# Fitting a minibinder to the strand edge of an HTH cro/C1-type protein

The site on this HTH cro/C1-type domain-containing protein poses a mixed chemical problem. An exposed strand offers backbone hydrogen bonds, while basic, polar and hydrophobic side chains crowd around it. A binder has to cover the greasy surface without burying polar groups unpaired.

Target sequence: MPIIVNVDLMLARRKMRLNTLAEKVGITPQNLSVLKTGRAKAIRFSTLEQLCAALECQPGDILSFEAGPPAAADATMPAPAPGEELAGI

The binder has 69 residues, arranged as three helices with a short strand after the first.

Starting sequence: PSELEKAERRLERAIEKSGYMPLNEGSVRSFLLYLAYKKMGDEKEAARNLRRLISYIERFRRAMEAANQ

Folding the sequences together gives this model.
Amino acid sequence: MPIIVNVDLMLARRKMRLNTLAEKVGITPQNLSVLKTGRAKAIRFSTLEQLCAALECQPGDILSFEAGPPAAADATMPAPAPGEELAGI
Amino acid sequence: PSELEKAERRLERAIEKSGYMPLNEGSVRSFLLYLAYKKMGDEKEAARNLRRLISYIERFRRAMEAANQ
């Protein structure tokens, strides 16, 4: 089941530019763009909290999943690629 | 403390060690279900989903550590 990252929708709702959000959260626009395009392997909990604060929303507004059988995906998480700590925002 | 409270304290410790939430399907689903069940007052299902999330966080941290050896 694909994960949907709704940063674009939240930016539009708040009439906020990507660079402005990146400044408010304290990350680079490049890292925010990685999250926006669904390429981030992980996110810092602090970054997620700051995104919610800046966008005045809940984690469920930014992150979405489609319902489906949880067992196989829940039981086995793929290992992240080496050096992708920074790709986690 | 309730099972939910125990799991939340364990989450806090896991965050202190790694700080990352993995963005795979299982991790995101577990996190969102934990939040939804907690809001509904279903502490049993909230705790179950939070324990699943913690397992994902710990696996991610261990995988990062192994890759950096």
């Amino acid at each position: 089941m694909p994960i949907i990252v709704n940063v674009d929708l939240m930016l539009a709702r708040r009439k906020m530019r990507l660079n402005t959000l990146a400044e408010k959260v304290g990350i680079t626009p490049q890292n925010l763009s990685v999250l926006k395009t669904g390429r981030a392997k992980a996110i810092r909990f602090s970054t997620l909290e700051q995104l919610c604060a800046a966008l005045e929303c809940q984690p469920g507004d930014i992150l979405s999943f489609e319902a489906g059988p949880p067992a196989a995906a829940d039981a086995t998480m793929p290992a992240p690629a080496p050096g992708e700590e920074l790709a986690g925002i | 403390p309730s099972e939910l409270e125990k799991a939340e304290r364990r989450l806090e410790r896991a965050i202190e060690k790694s700080g990352y939430m993995p963005l795979n399907e299982g991790s995101v689903r577990s996190f969102l279900l934990y939040l939804a069940y907690k809001k509904m007052g279903d502490e049993k299902e909230a705790a179950r989903n939070l324990r699943r999330l913690i397992s994902y966080i710990e696996r991610f941290r261990r995988a990062m550590e192994a890759a950096n050896q």

All structures here are predicted, and every outcome is computed from their interfaces rather than measured. Each design is made from, and compared with, the best so far: the incumbent.

## 1. Position 23

Changing L to M at position 23 comes out ahead in the prediction and sets a new incumbent. This loop residue keeps its backbone hydrogen bond to target K41 and its packing along A40 to I43, but leaves target L63. Binder M21 gains contact with target I43, so flexible methionine may let the neighbouring strand settle.

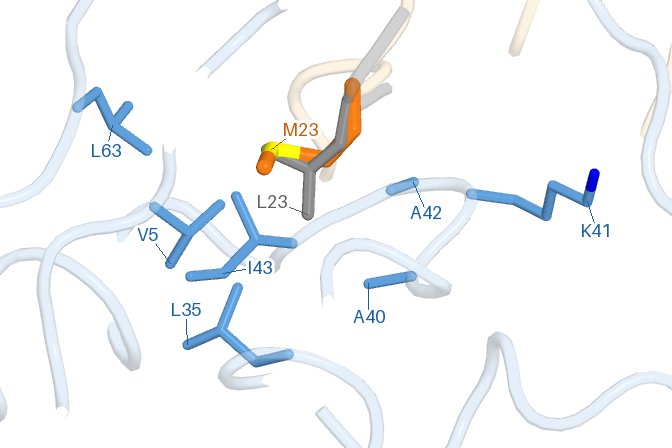
L to M at position 23, old side chain gray and new orange, with target residues including A40 to I43 and L63 in blue. Throughout, dashed lines are the polar contacts of just the one model drawn; the text counts only contacts that most of the models share.

## 2. Position 19

With G to D at position 19, the design scores above the incumbent and replaces it. Glycine offers only a backbone hydrogen bond to target F45. Aspartate keeps that, rests against target R44 and F45, and adds hydrogen bonds to S46 and the F45 and S46 backbone. A short carboxylate seems well placed to cap the start of this target helix.

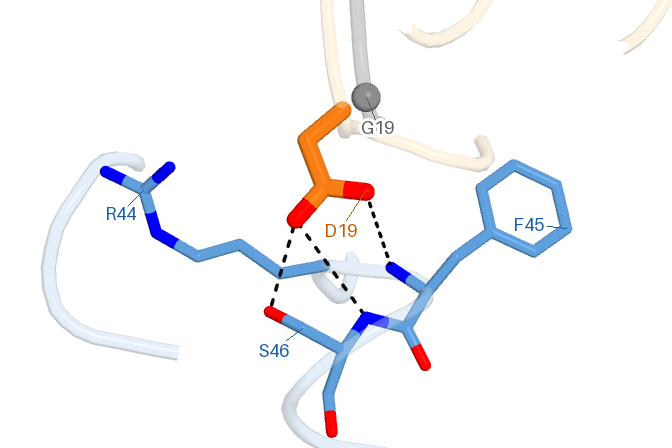
G to D at position 19, beside target R44, F45 and S46.

## 3. Positions 19, 23 and 52

Combining D to G at position 19, M to L at position 23 and R to I at position 52 underperforms badly in silico. The reversions remove aspartate's hydrogen bonds and binder M21's contact with target I43. Position 52 has no stable target contact either way, so its share is unclear.

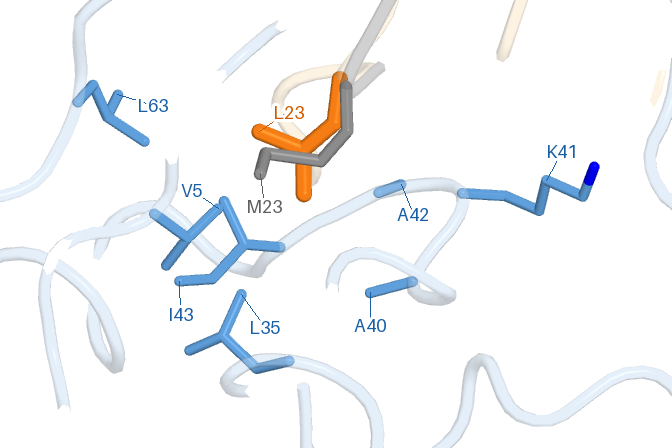
M to L at position 23, near target A40 to I43 and L63.

## 4. Position 21

Editing M to Y at position 21 scores far below the incumbent. On the binder strand, methionine pairs with the target I43 backbone and lies against I43 and F45. The variant cannot be placed reliably, so poor accommodation of the rigid ring is only an inference.

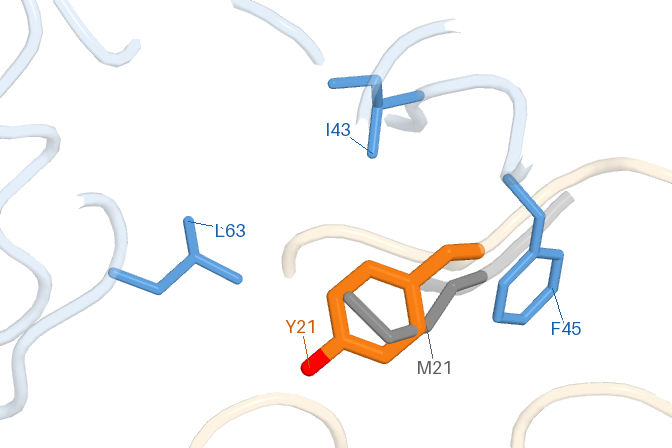
M to Y at position 21, laid onto the incumbent's pose beside target I43, F45 and L63.

## 5. Position 25

The edit E to S at position 25 comes out about level and is not kept. Both side chains touch target I3 from the second helix, suggesting that this contact does not need the charge.

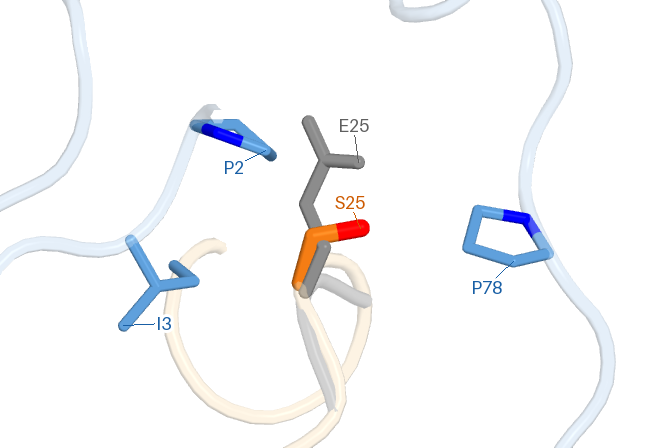
E to S at position 25 near target P2, I3 and P78, with the old binder laid onto the new pose.

## 6. Positions 19, 23 and 60

Together, D to E at position 19, M to L at position 23 and F to Y at position 60 come out behind in the prediction. The longer glutamate forms a salt bridge with target R44 but gives up the S46 hydrogen bonds. Leucine regains target L63, while tyrosine loses target P80 and L86. No single edit can be blamed.

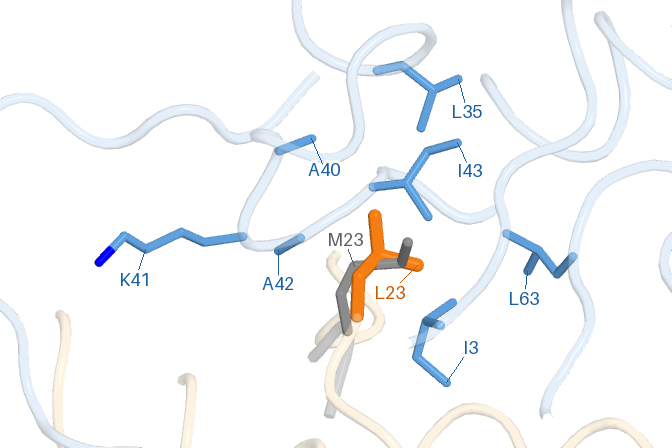
M to L at position 23, with target I3, A40 to I43 and L63.

## 7. Position 9

Changing R to E at position 9 leaves the prediction essentially unchanged, and the incumbent stays. Neither residue engages the target steadily from the first helix, which probably explains why the charge reversal is tolerated.

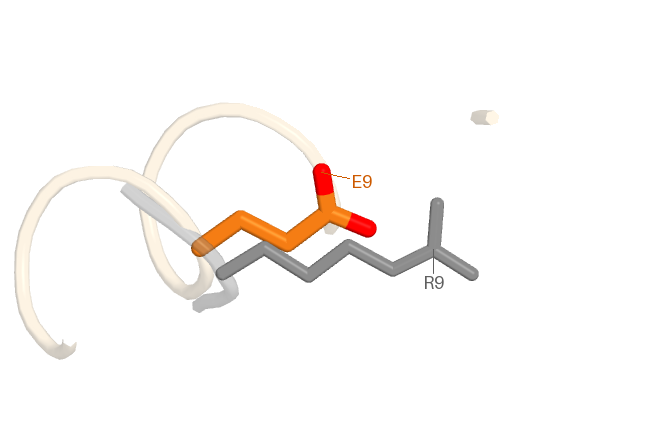
R to E at position 9, with no target residue near enough to draw.

## 8. Position 60

With F to A at position 60, the design underperforms in silico. Phenylalanine reaches from the third helix to target A42, M77, P80 and L86. Alanine holds none of them, presumably leaving a hydrophobic gap between the target's strand and tail.

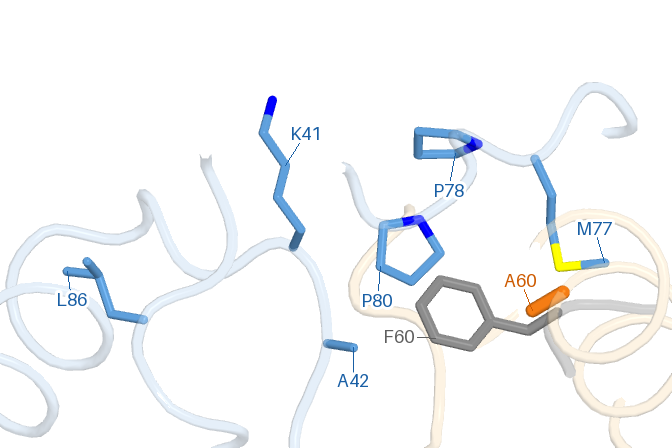
F to A at position 60, among target A42, M77, P80 and L86.

## 9. Positions 19, 29 and 60

The design carrying D to N at position 19, R to N at position 29 and F to Y at position 60 scores below the incumbent. Binder N19 still hydrogen-bonds to target F45 and S46 but loses the S46 backbone bond and the R44 and F45 packing. Binder N29 retains target F65, and Y60 loses target M77 and L86. A neutral amide may cap the helix less well, though that edit is not isolated.

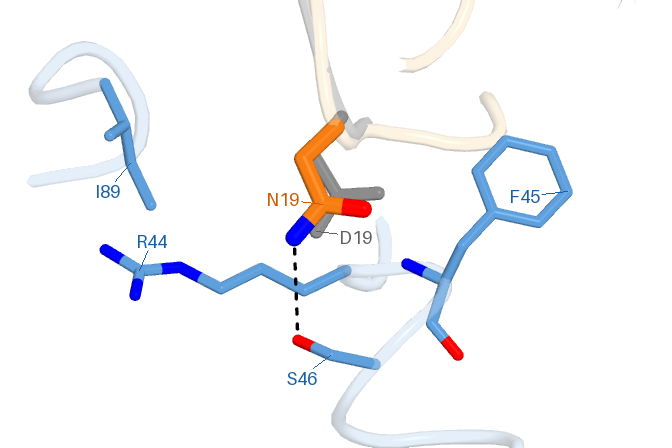
D to N at position 19, beside target R44, F45 and S46.

## 10. Position 23

On its own, M to L at position 23 falls behind in the prediction. Leucine recovers target L63, but binder M21 loses its packing against target I43, and binder Y56 leaves target M77. As in design 1, methionine's advantage seems to lie in how other residues are seated.

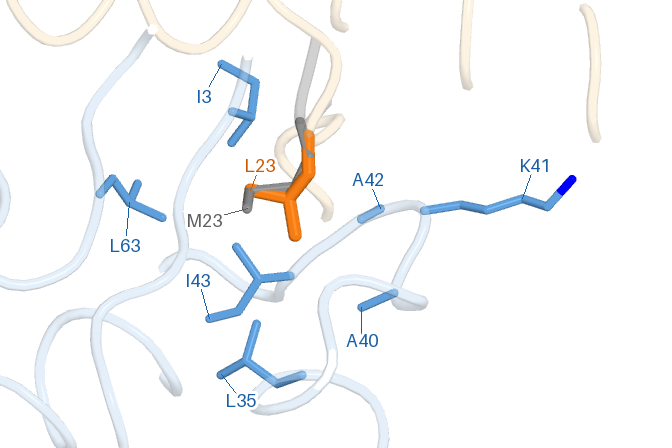
M to L at position 23, alongside target A40 to I43 and L63.

## 11. Position 20

Editing Y to D at position 20 comes out far behind in the prediction. This strand tyrosine covers target A42, R44 and L86 and hydrogen-bonds to R44. The variant has no dependable pose, which suggests that a charge complementary to arginine cannot replace the ring's broad surface.

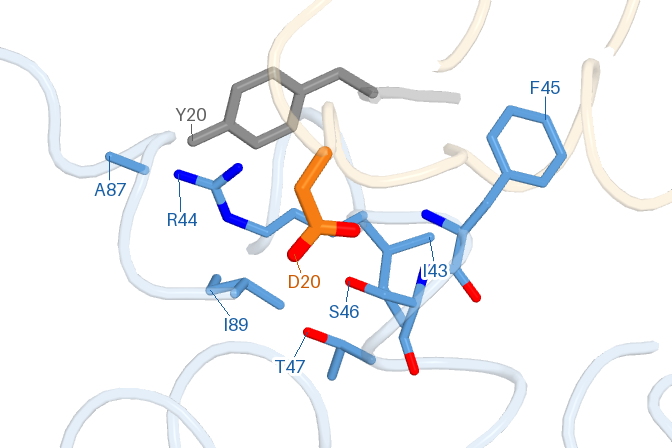
Y to D at position 20, laid onto the incumbent's pose near target I43 to T47.

## 12. Positions 19, 21 and 23

Combining D to G at position 19, M to L at position 21 and M to L at position 23 underperforms in silico. Binder L21 reproduces methionine's contacts with target I43 and F45. Glycine forfeits the bonds to target S46, and binder L23 again reaches target L63. The reversions are the likelier cause, since each is the poorer residue when compared alone.

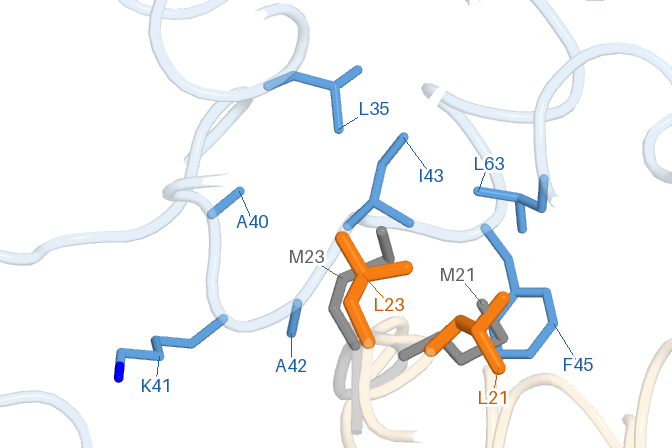
M to L at positions 21 and 23, with target A40 to I43, F45 and L63.

## 13. Positions 19, 21 and 60

With D to E at position 19, M to L at position 21 and F to Y at position 60, the design roughly ties the incumbent, which stays. Glutamate trades target S46 for an R44 salt bridge, leucine preserves the strand contacts, and tyrosine holds target A42, P80 and L86 but not M77. Design 6 shares E19 and Y60, so leucine appears easier to accommodate at 21 than at 23.

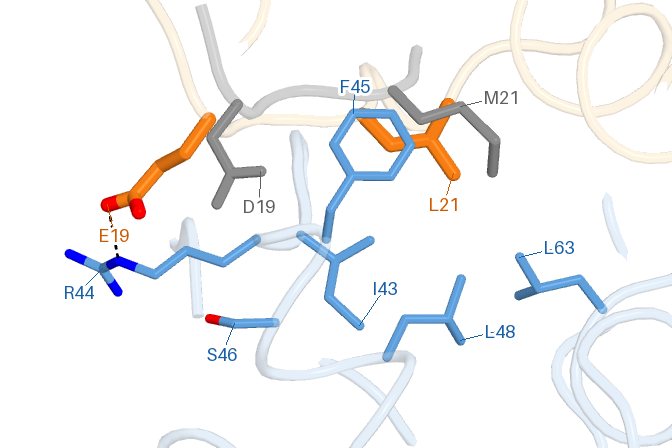
D to E at position 19 and M to L at position 21, along target I43 to S46.

## 14. Positions 32, 35 and 67

Together, L to K at position 32, L to P at position 35 and A to I at position 67 score far below the incumbent. Lysine swaps packing against target L63 for contact with F65 and hydrogen bonds to the G60 and L63 backbone. Proline loses target P59, while isoleucine picks up target P80. A charge on a hydrophobic face and a proline within the second helix are both plausible costs.

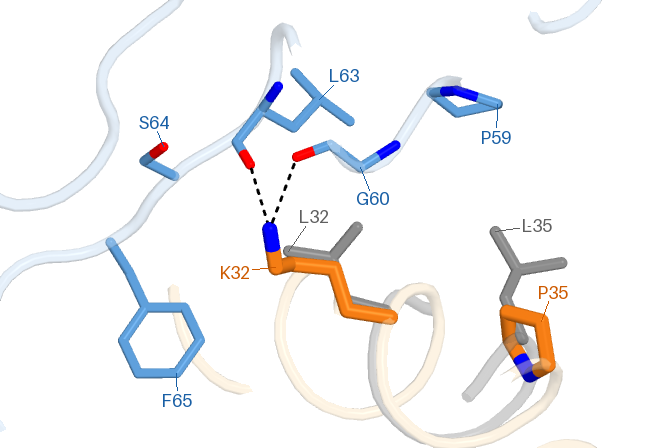
L to K at position 32 and L to P at position 35, facing target P59, G60 and L63 to F65.

## 15. Positions 20, 22 and 35

The edits Y to I at position 20, P to L at position 22 and L to F at position 35 come out behind in the prediction. Isoleucine still touches target R44 and L86 but loses A42 and the R44 hydrogen bond. Leucine lets go of target M77, whereas phenylalanine keeps target P59. The contacts point toward the strand edits without separating them.

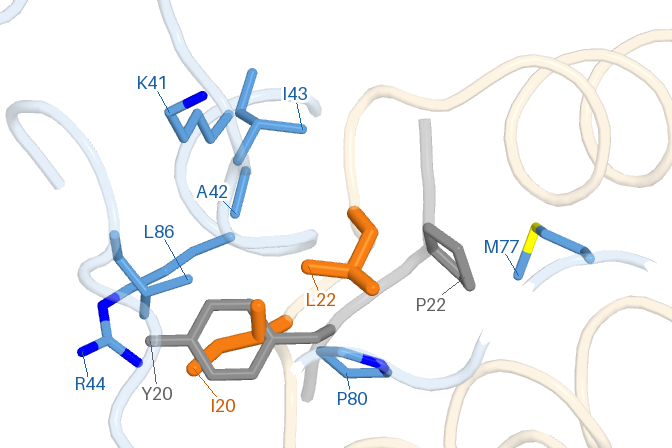
Y to I at position 20 and P to L at position 22, near target K41 to R44, M77 and L86.

## 16. Position 20

Changing Y to Q at position 20 underperforms in silico. Glutamine retains only target A42, the binder shifts, and its third helix loses contacts with target M77 and P80. Tyrosine's hold on target R44 may therefore help orient the whole binder.

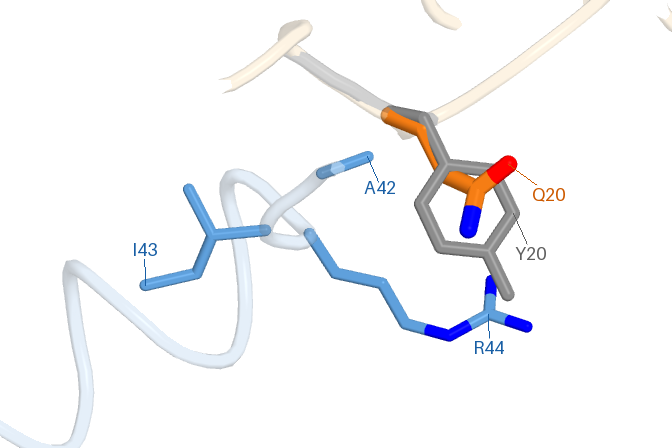
Y to Q at position 20 beside target A42, I43 and R44, with the old binder laid onto the new pose.

## 17. Position 21

With M to N at position 21, the design falls far behind in the prediction. No trustworthy pose emerges, but a short polar amide is probably a poor partner for target I43 and F45, which methionine and leucine both cover.

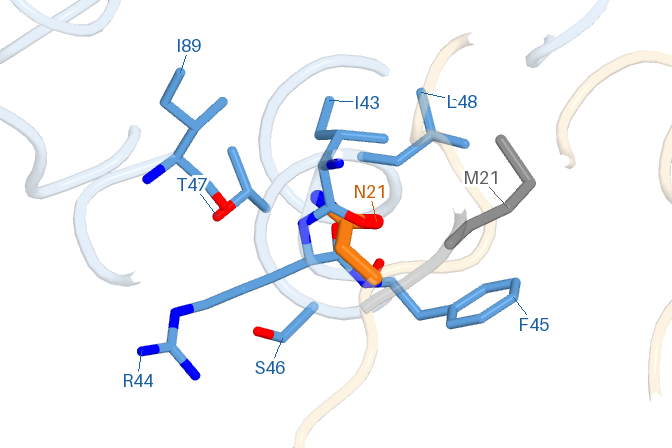
M to N at position 21, laid onto the incumbent's pose near target I43 to L48.

## 18. Position 32

Editing L to F at position 32 scores far below the incumbent. The ring lies against target S64 and F65 instead of L63. Binder V28 also loses target L63, while binder F31 gains it. The extra bulk seems to reseat the second helix, so shape apparently matters as well as hydrophobicity.

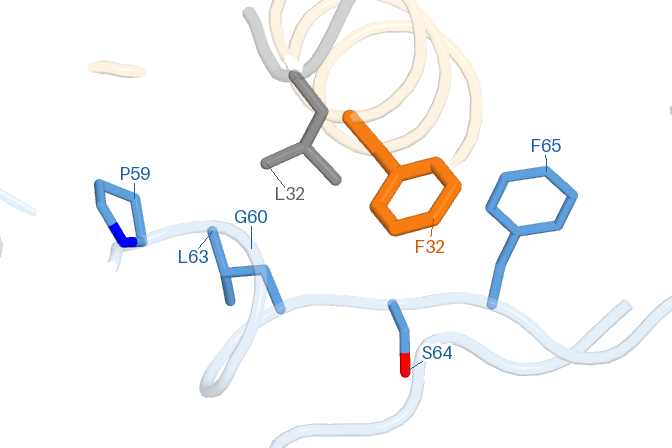
L to F at position 32, facing target P59, G60 and L63 to F65.

## 19. Positions 9, 15 and 36

Combining R to E at position 9, I to K at position 15 and A to R at position 36 outperforms the incumbent in silico, and all three edits are kept. Lysine lies against target F45 as isoleucine does, presumably through its aliphatic stem. Arginine only grazes target F65, and glutamate, neutral in design 7, makes no stable contact. Binder N24 gains target M77 and binder R29 gains target P70, while binder D19 loses its side-chain bond to the target F45 backbone. These small changes do not clearly explain the gain.

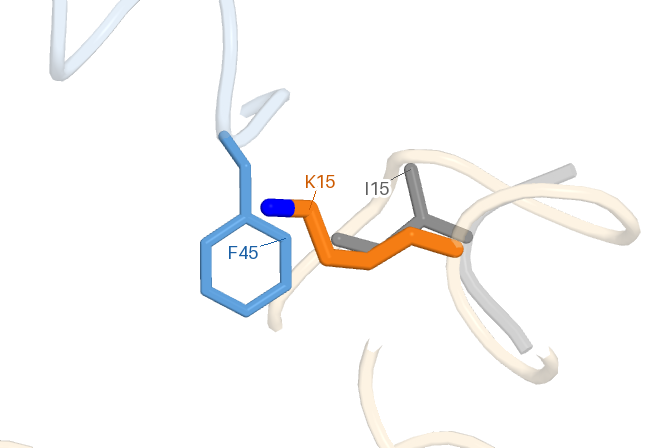
I to K at position 15, beside target F45.

## What the target wants

Design 19 is the best overall, scoring far above the start with a confidently predicted interface. It carries E9, K15, D19, M23 and R36.

Final sequence: PSELEKAEERLERAKEKSDYMPMNEGSVRSFLLYLRYKKMGDEKEAARNLRRLISYIERFRRAMEAANQ

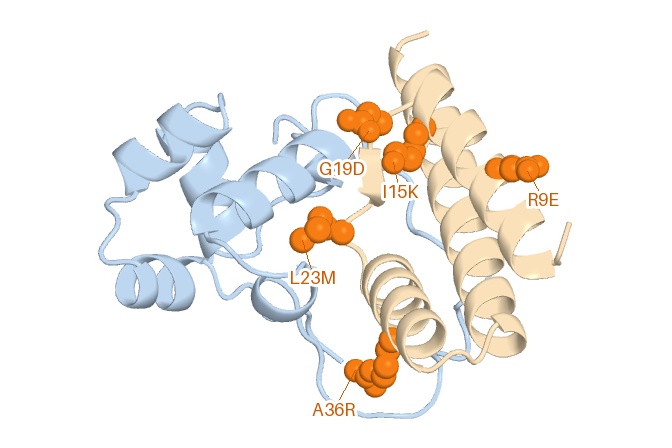
The final complex, target pale blue and binder pale orange, with side chains that differ from the start as orange spheres.

The predictions favor a binder whose backbone at positions 19, 21 and 23 pairs with target F45, I43 and K41. Along that segment they prefer aspartate at 19 for target S46, tyrosine at 20 against target R44, and methionine over leucine at 23. Position 21 suits a nonaromatic hydrophobic residue: methionine, with leucine tolerated in one combination. Around this core, they favor leucine at 32 against target L63 and an aromatic ring at 60 between target A42 and the tail. Binder positions 9 and 25 accept the changes tried.

For predicted binding, avoid tyrosine or asparagine at 21, losing the ring at 20 or 60, and phenylalanine at 32. Lysine at 32 and proline at 35 are also disfavored, at least together.